Editing a nanobody against acylphosphatase: what the interface rewards

The target is acylphosphatase from Alphaproteobacteria, a member of a family of small enzymes that split acyl phosphates; the sequence used may be one domain of it. The binder is a nanobody, a single antibody domain that reaches its target mostly through three loops, CDR1, CDR2 and CDR3. Every structure and every outcome below is computed, not measured in a laboratory.

Target sequence: MEYFSGRLGLGGASERAAEIRFEGVLGPSFVDFVMARATRLGLKGWIQDIGPSVLVLVEGPEALVDSFEITCSLGPIASRVDSWVRSDRSPGLNTVGFERRH

Starting binder sequence: QVQLQESGGGLVQAGGSLRLSCAASGNTSSIYAMGWYRQAPGKEREFVASIRSNGITRYADSVKGRFTISRDNAKNTVYLQMNSLKPEDTAVYYCAVAALDEDDPLLFDQYWGQGTQVTVSS

Folding the sequences together gives this model.
């Protein structure tokens, strides 16, 4: 029950884009986890392991982007997210779904 | 599904203490992490603290040293001990749970409480 809106035509479902940089003990399992979550939520964007950080750019409905940030901050059992920083960006990504960049 | 019941909010003077509790029920065998977020009027919801099933805790910088998160695994209950409360801590506090998805171990299902009001008067 991640997201309910009681009103039609709400600005609360407006598109948001965010850059999120994760620090910690991350690795391939973290990248796979983020990819799976973004795909499940239908979000656009990309993830790139830029060691020592992992950089994510994500776009979608505000509630889903917020949920995505929260879930990724926990990370899978094999990783430990020590910190993360979100910076809002202008929407308008042209990716097809959510991609991994190398 | 997981249902969450929060308790422990209220009105307290600055410098005081409160203890929040959040009990999880339902399909709790796959709970991976429990934690707390808060939202003050006119502000975005912000992370407060979390505890993972392996015991790793995390705190927002604004609460480190004042708040302590703990979990009773047998009861699937998370606690937030809030000491040295400040007016800036005034917010609705939401319990959050992440549970491993039964069909995809790379995903979490995310559950939220209804929130409990904490008001710190000066």
């Amino acid at each position: 029950m991640e997201y309910f809106s009681g009103r039609l035509g709400l600005g609360g479902a407006s598109e948001r884009a965010a850059e999120i940089r994760f620090e910690g003990v991350l690795g391939p399992s973290f990248v796979d986890f983020v990819m799976a979550r973004a795909t499940r939520l239908g979000l656009k964007g990309w993830i790139q392991d830029i060691g020592p950080s992992v950089l994510v750019l994500v776009e979608g409905p505000e509630a889903l982007v917020d949920s995505f940030e929260i879930t990724c901050s926990l990370g899978p059992i094999a990783s430990r997210v020590d910190s993360w920083v979100r910076s809002d960006r202008s929407p308008g990504l042209n990716t097809v779904g959510f991609e991994r960049r190398h | 599904q997981v249902q969450l019941q929060e308790s422990g909010g209220g009105l307290v003077q600055a410098g005081g203490s409160l203890r929040l509790s959040c009990a999880a029920s339902g399909n709790t065998s796959s709970i991976y992490a429990m934690g707390w977020y808060r939202q003050a009027p006119g502000k975005e919801r912000e992370f407060v603290a979390s505890i993972r099933s392996n015991g790793i805790t995390r705190y927002a910088d604004s609460v480190k040293g004042r708040f302590t998160i703990s979990r009773d695994n047998a009861k699937n209950t998370v606690y937030l001990q809030m000491n040295s409360l400040k007016p800036e801590d005034t917010a609705v506090y939401y319990c959050a749970v992440a549970a491993l998805d039964e069909d995809d171990p790379l995903l979490f299902d995310q559950y939220w409480g209804q929130g409990t009001q904490v008001t710190v008067s000066s």

Residues are numbered sequentially along each chain as shown, not by an antibody numbering scheme.

The site on the target combines three surfaces. Two helices supply F33, A36, R37, R40 and L41, then S67, I70, T71 and L74. A loop follows, G75 to S79, with backbone groups open to hydrogen bonding. Beyond it, a strand carries R80, V81, D82 and W84. So the site offers greasy patches, exposed backbone and several charges. In the starting model, the binder's CDR3 lies on the helices, CDR1 sits near L74 and the loop, and CDR2 runs along the loop to the strand. Each step below edits the current lead, which at first is the starting design.

Step 1. The edit is R52N, in CDR2, and the predicted effect is strongly negative, so the starting design remains the current lead. In it, the R52 side chain hydrogen-bonds to the target's backbone at P76, I77 and S79. With N52 the model settles on no reliable placement, so there are no new contacts to compare. A likely reason is that asparagine is shorter and has fewer hydrogen-bonding groups than arginine.

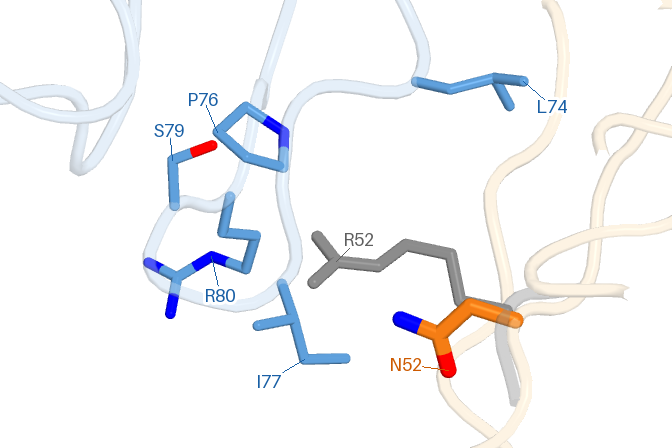
R52N, with the variant laid onto the earlier design's pose: old side chain gray, new one orange, and target residues L74, P76, I77, S79 and R80 blue. These views use one predicted model apiece and draw its polar contacts as dashes; the description keeps to bonds found in a majority of the models.

Step 2. F108V, in CDR3, is expected to hurt badly, and the lead is unchanged. The binder's F108 lies against F33, T71 and L74, a largely nonpolar patch on the target's helices. Valine is also nonpolar, but the model gives it no dependable position. Its smaller size and lack of an aromatic ring probably leave that patch poorly filled.

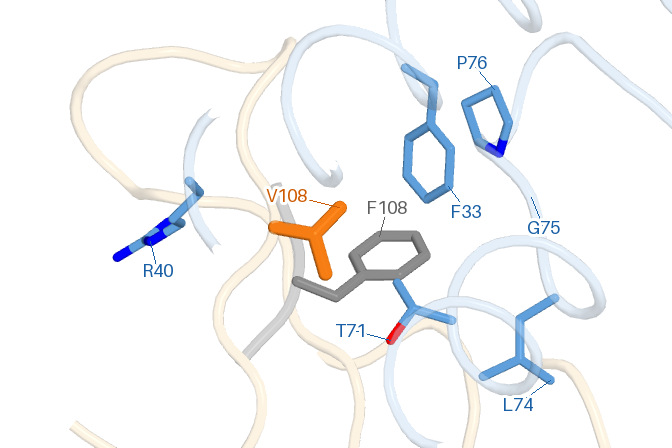
F108V, shown with target residues F33, R40, T71, L74, G75 and P76.

Step 3. At the same position, F108L is also expected to hurt, though less severely than valine did; the lead stays. The contacts at stake are again F33, T71 and L74, and again the variant has no well-defined pose. Leucine is bulkier than valine but still lacks the flat ring of phenylalanine, which may be what this patch favors.

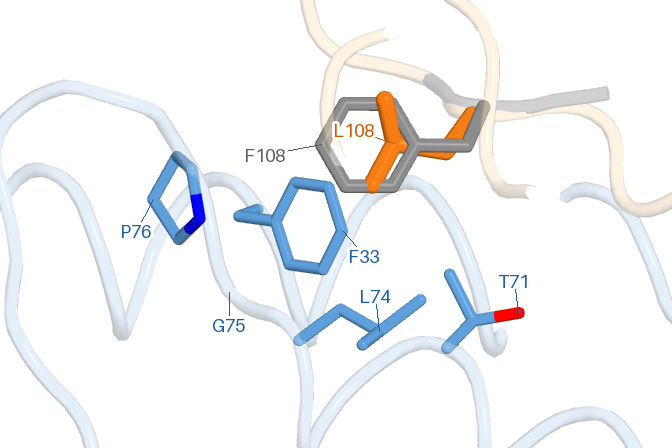
F108L, shown with target residues F33, T71, L74, G75 and P76.

Step 4. The edit F108E brings a large predicted loss, and the lead is kept. Glutamate replaces an aromatic ring with a negative charge where the binder had been touching F33, T71 and L74. The model cannot place the variant with confidence. Burying a charge against mostly nonpolar neighbors is costly, which plausibly accounts for the result.

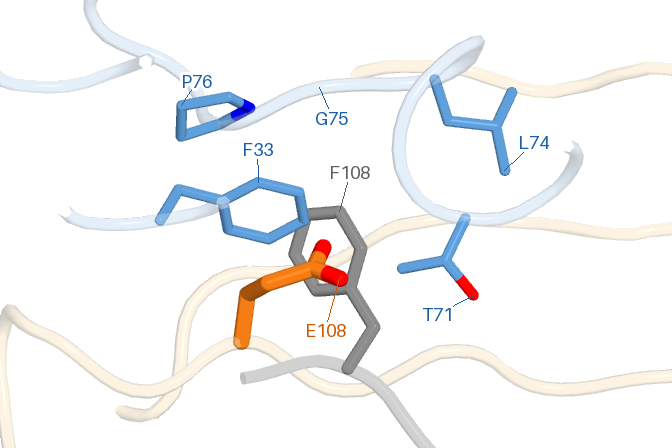
F108E, shown with target residues F33, T71, L74, G75 and P76.

Step 5. R58N, in CDR2, is expected to help, and the design carrying it becomes the current lead. R58 had bonded to the backbone of V81 and rested on V81, D82 and W84. N58 keeps the backbone hydrogen bond but gives up the packing, while R52 loses its bond to the backbone of P76. On contacts alone this looks like a loss, so they do not explain the gain. They show only that the smaller, uncharged side chain can keep the hydrogen bond.

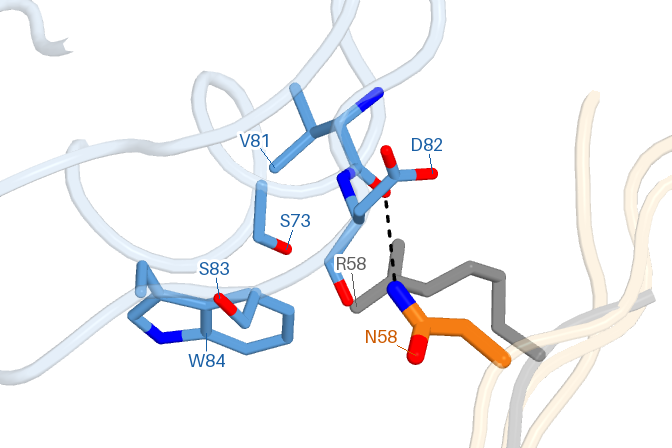
R58N, shown with target residues S73, V81, D82, S83 and W84.

Step 6. R52T is predicted to be far worse than the current lead, which therefore keeps R52 alongside N58. There, R52 bonds to the target's backbone at L74, I77 and S79. Threonine yields no pose the model trusts. Like asparagine in step 1, it is short and offers less hydrogen-bonding capacity than arginine, a probable cause of the loss.

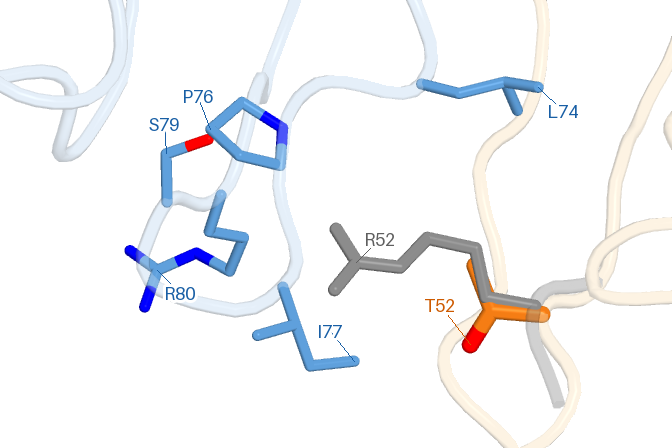
R52T, with the variant laid onto the earlier design's pose, near target residues L74, P76, I77, S79 and R80.

Step 7. With S50L, at the start of CDR2, the predicted effect is again strongly negative; the lead does not move. S50 makes only slight contact with the target's L74, so little seems to be at risk. Leucine could in principle suit a leucine neighbor, yet no reliable pose results. Its extra bulk may simply not fit here, though the contacts cannot confirm that.

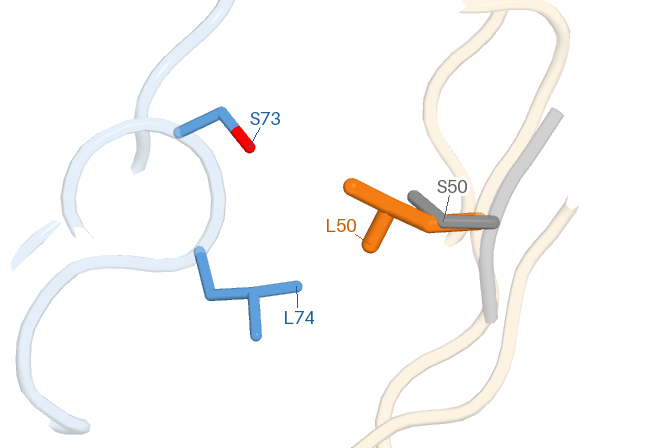
S50L, shown with target residues S73 and L74.

Step 8. Two edits are made together, Y32W in CDR1 and D104N in CDR3, and the pair is expected to hurt severely. The lead stands. In it, Y32 bonds to the backbone of G75 and I77, and D104 forms a salt bridge with the target's R40. Tryptophan lacks tyrosine's hydroxyl and asparagine lacks aspartate's charge, so either change could weaken the interface. No trustworthy pose emerges, and the pair cannot be separated.

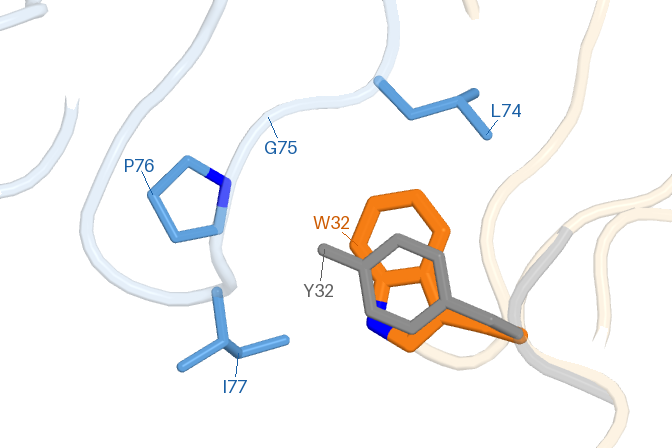
Y32W, with the variant laid onto the earlier design's pose, near target residues L74, G75, P76 and I77.

Step 9. The paired edits Y32R and R52F carry a large negative predicted effect, so nothing is carried forward. Both original side chains bond to the target's backbone around the loop, Y32 at G75 and I77, R52 at L74, I77 and S79. Phenylalanine has no side-chain hydrogen-bonding group at all, which likely contributes. The share due to Y32R is unknown, and the variant has no clear placement.

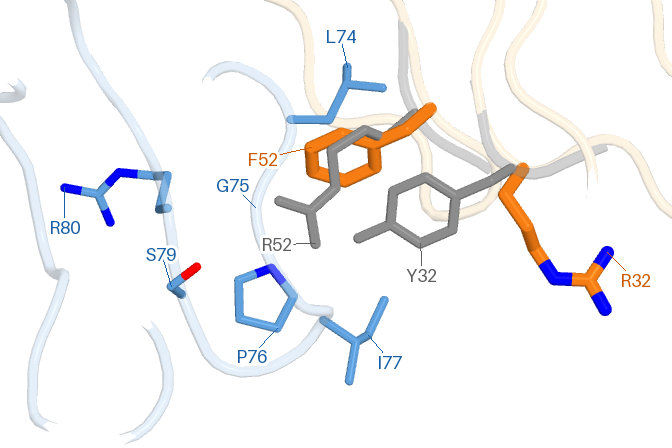
R52F and Y32R, with the variant laid onto the earlier design's pose, near target residues L74, G75, P76, I77, S79 and R80.

Step 10. R52K keeps the positive charge, and still the prediction is much worse; the lead is retained. Lysine is long and flexible, but its single amino group offers fewer hydrogen-bonding options than arginine's end group. That difference may matter where R52 reaches the backbone of L74, I77 and S79. Once more the model finds no secure pose. Charge by itself appears insufficient at this position.

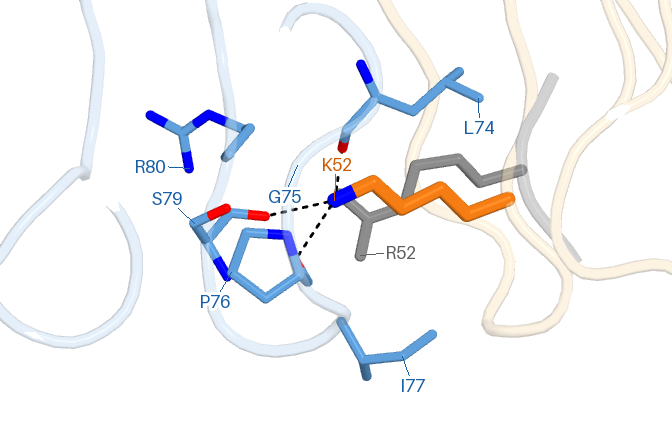
R52K, shown with target residues L74, G75, P76, I77, S79 and R80.

Step 11. A33W in CDR1 and N54M in CDR2 are tried together, and the combination is expected to hurt a great deal. The lead is untouched. A33 is a small residue resting on L74, and N54 rests on I77. Both replacements are larger, and crowding is a reasonable suspicion, but the uncertain pose offers no way to say which edit matters more.

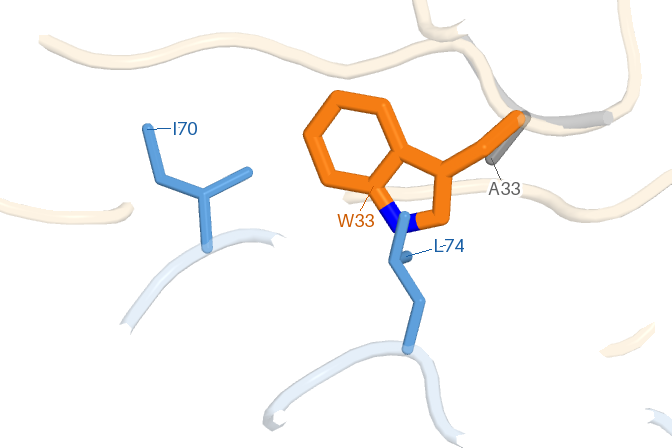
A33W, with the variant laid onto the earlier design's pose, near target residues I70 and L74.

Step 12. N54D, in CDR2, is expected to help greatly, and it joins R58N in the new current lead. Residue 54 rests on the target's I77 both before and after, so its own contact does not account for the gain. The binder does shift: R52 regains its bond to the backbone of P76, and L106 now also lies against R40. These changes accompany the added negative charge, but whether they cause the improvement is unclear.

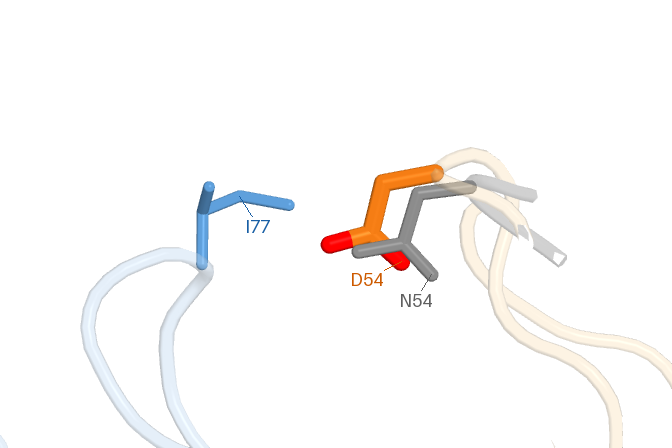
N54D, shown with target residue I77.

Step 13. F108R has a strongly negative predicted effect, leaving the lead in place. Here the model does give a pose, but a different one: R108 leaves F33, T71 and L74 and makes only faint contact with L64. A positively charged side chain is a poor match for the mostly nonpolar patch that phenylalanine occupied, a plausible reason for the move.

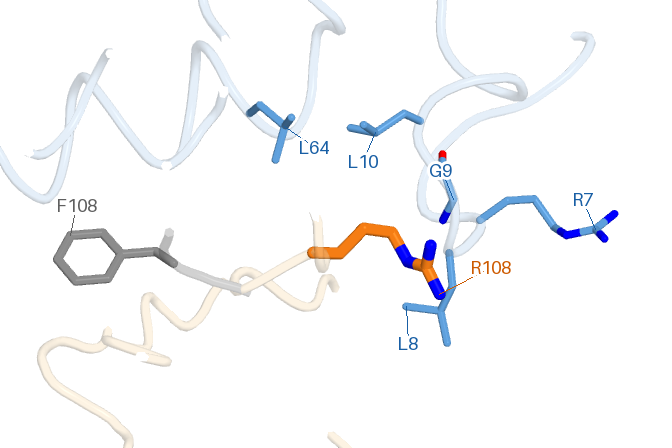
F108R, with the old binder laid onto the new pose, near target residues R7, L8, G9, L10 and L64.

Step 14. N58R, which restores the starting residue, is paired with L107K in CDR3, and the outlook is much worse. The lead keeps N58 and L107. N58 bonds to the backbone of V81, while L107 lies against R40 and L41. Lysine would bring a positive charge close to the target's positive R40, so repulsion is a fair guess. The pose is unreliable, and the two effects remain mixed.

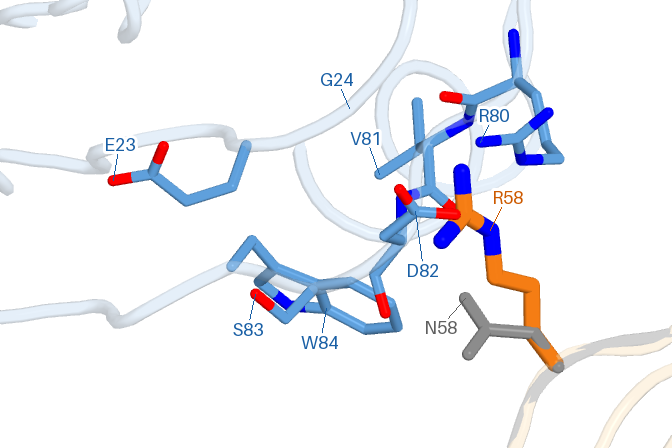
N58R, with the variant laid onto the earlier design's pose, near target residues E23, G24, R80, V81, D82, S83 and W84.

Step 15. Y32A and I56Y, in CDR1 and CDR2, together are expected to hurt badly, and the lead holds. Y32 touches L74 and I77 and bonds to the backbone of G75 and I77; alanine has neither the ring nor the hydroxyl to do this. I56 sits on R80. The loss of tyrosine's contacts is the easier part to rationalize, but no firm pose supports a verdict on I56Y.

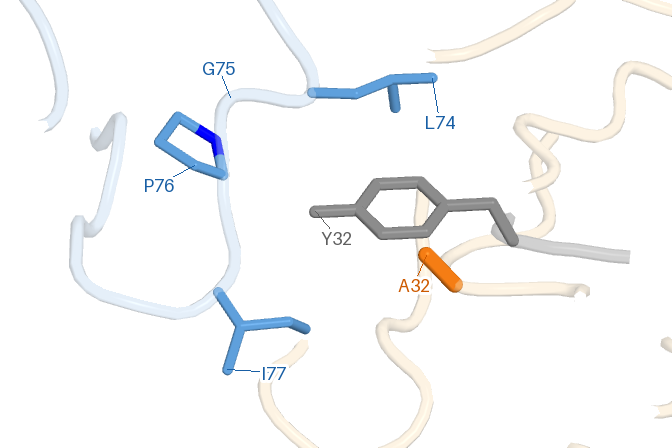
Y32A, shown with target residues L74, G75, P76 and I77.

Step 16. R52E and P105D come as a pair, and the predicted effect is heavily negative; the lead persists. R52 now bonds to the backbone of L74, P76, I77 and S79, and the backbone of P105, in CDR3, bonds to the target's R37. Glutamate reverses the charge at position 52 and is shorter than arginine, so the loss of its contacts is unsurprising. P105D may contribute too, and the model shows no dependable arrangement.

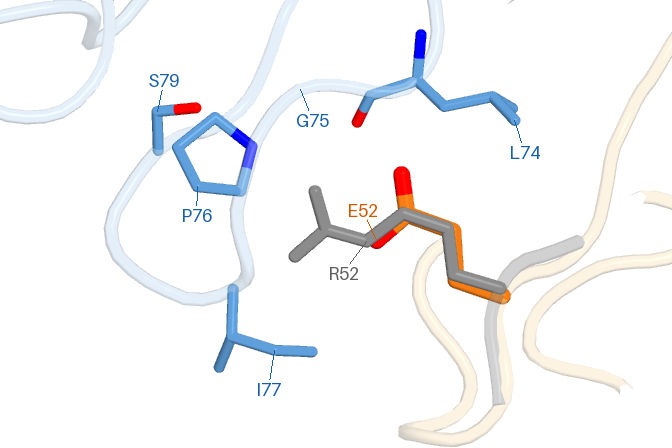
R52E, with the variant laid onto the earlier design's pose, near target residues L74, G75, P76, I77 and S79.

Step 17. N58D is a small change in size, yet it is expected to hurt severely, and the lead remains. N58 bonds to the backbone of V81, next to the target's D82. Aspartate adds a negative charge near another negative charge, so repulsion is a likely factor. The model does not commit to a position for the variant.

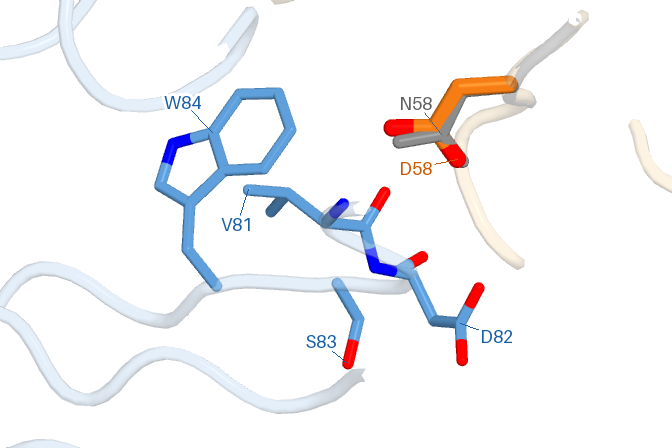
N58D, with the variant laid onto the earlier design's pose, near target residues V81, D82, S83 and W84.

Step 18. I56W in CDR2 and Q110K in CDR3 are introduced together, and the pair is expected to help; both enter the current lead, beside N58 and D54. W56 rests on R80 as I56 did and adds V81, a gain its larger surface may explain. K110 keeps the hydrogen bonds to S67 and T71 and the contact with I70, but no longer packs against S67. Elsewhere, R52 gains packing on I77 and N58 a bond to the backbone of D82, while L106 loses A36. The benefit belongs to the pair, not to either edit alone.

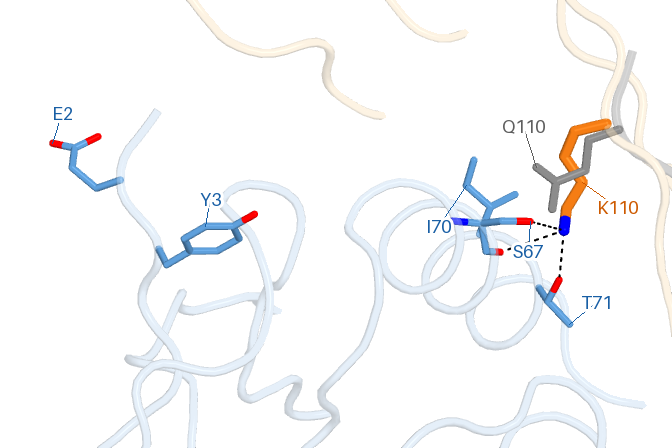
Q110K, shown with target residues E2, Y3, S67, I70 and T71.

Step 19. Y32S in CDR1 is combined with D54N, which undoes an earlier edit, and the predicted effect is strongly negative. The lead is not replaced. Y32 rests on L74 and I77 and bonds to the backbone of G75; serine keeps a hydroxyl but loses the ring. D54 touches I77. No reliable pose is available, so the loss cannot be divided between the two.

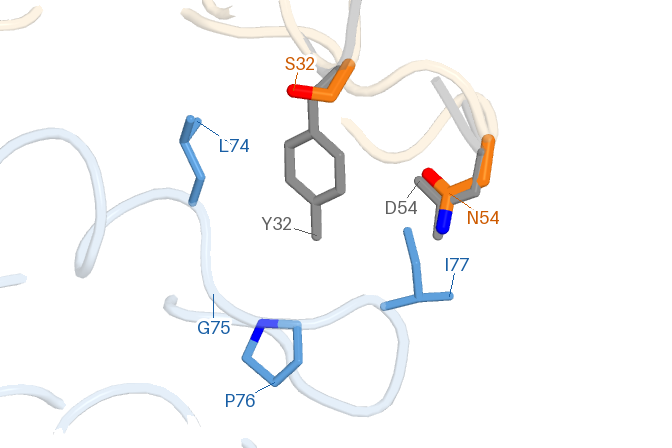
Y32S and D54N, with the variant laid onto the earlier design's pose, near target residues L74, G75, P76 and I77.

The overall best is therefore the design from step 18, with R58N, N54D, I56W and Q110K. It is predicted to be far better than the start, with a confidently modelled interface, though whether it binds in reality is unknown.

Final binder sequence: QVQLQESGGGLVQAGGSLRLSCAASGNTSSIYAMGWYRQAPGKEREFVASIRSDGWTNYADSVKGRFTISRDNAKNTVYLQMNSLKPEDTAVYYCAVAALDEDDPLLFDKYWGQGTQVTVSS

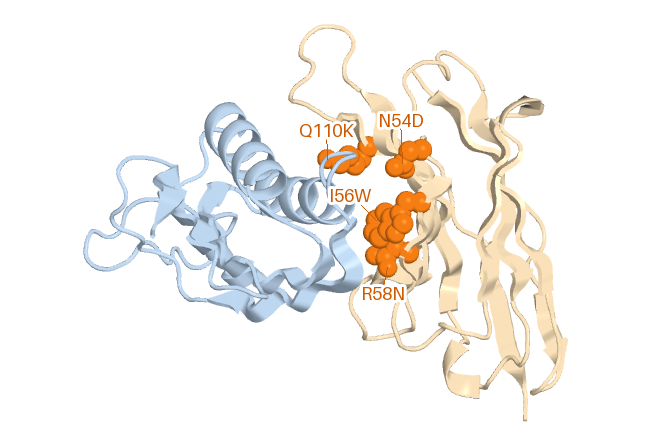
The whole final complex, target pale blue and binder pale orange, with side chains that differ from the start as orange spheres.

What does this target want from a binder? The predictions favor arginine at position 52, bonded to the backbone of the loop around L74 to S79. Asparagine, threonine and lysine each fail there alone, so neither polarity nor positive charge is enough. They also favor phenylalanine at 108, against F33, T71 and L74; smaller nonpolar or charged side chains lose, and other aromatics are untested.

At 58, near V81 and D82, a small, neutral, polar asparagine is preferred, and a negative charge is best avoided. At 54, aspartate is favored over asparagine, for reasons the contacts leave open. Tyrosine at 32 looks valuable for its ring and hydroxyl, but every replacement came with a second edit, so that lesson is tentative. So is the case for keeping D104 opposite R40 and a nonpolar L107 beside it. Tryptophan at 56 and lysine at 110 are supported only as a pair. Bulk at position 50 is disfavored.

One feature remains open to question: the binder's E44 sits close to the target's D88, and two like charges are generally unfavorable.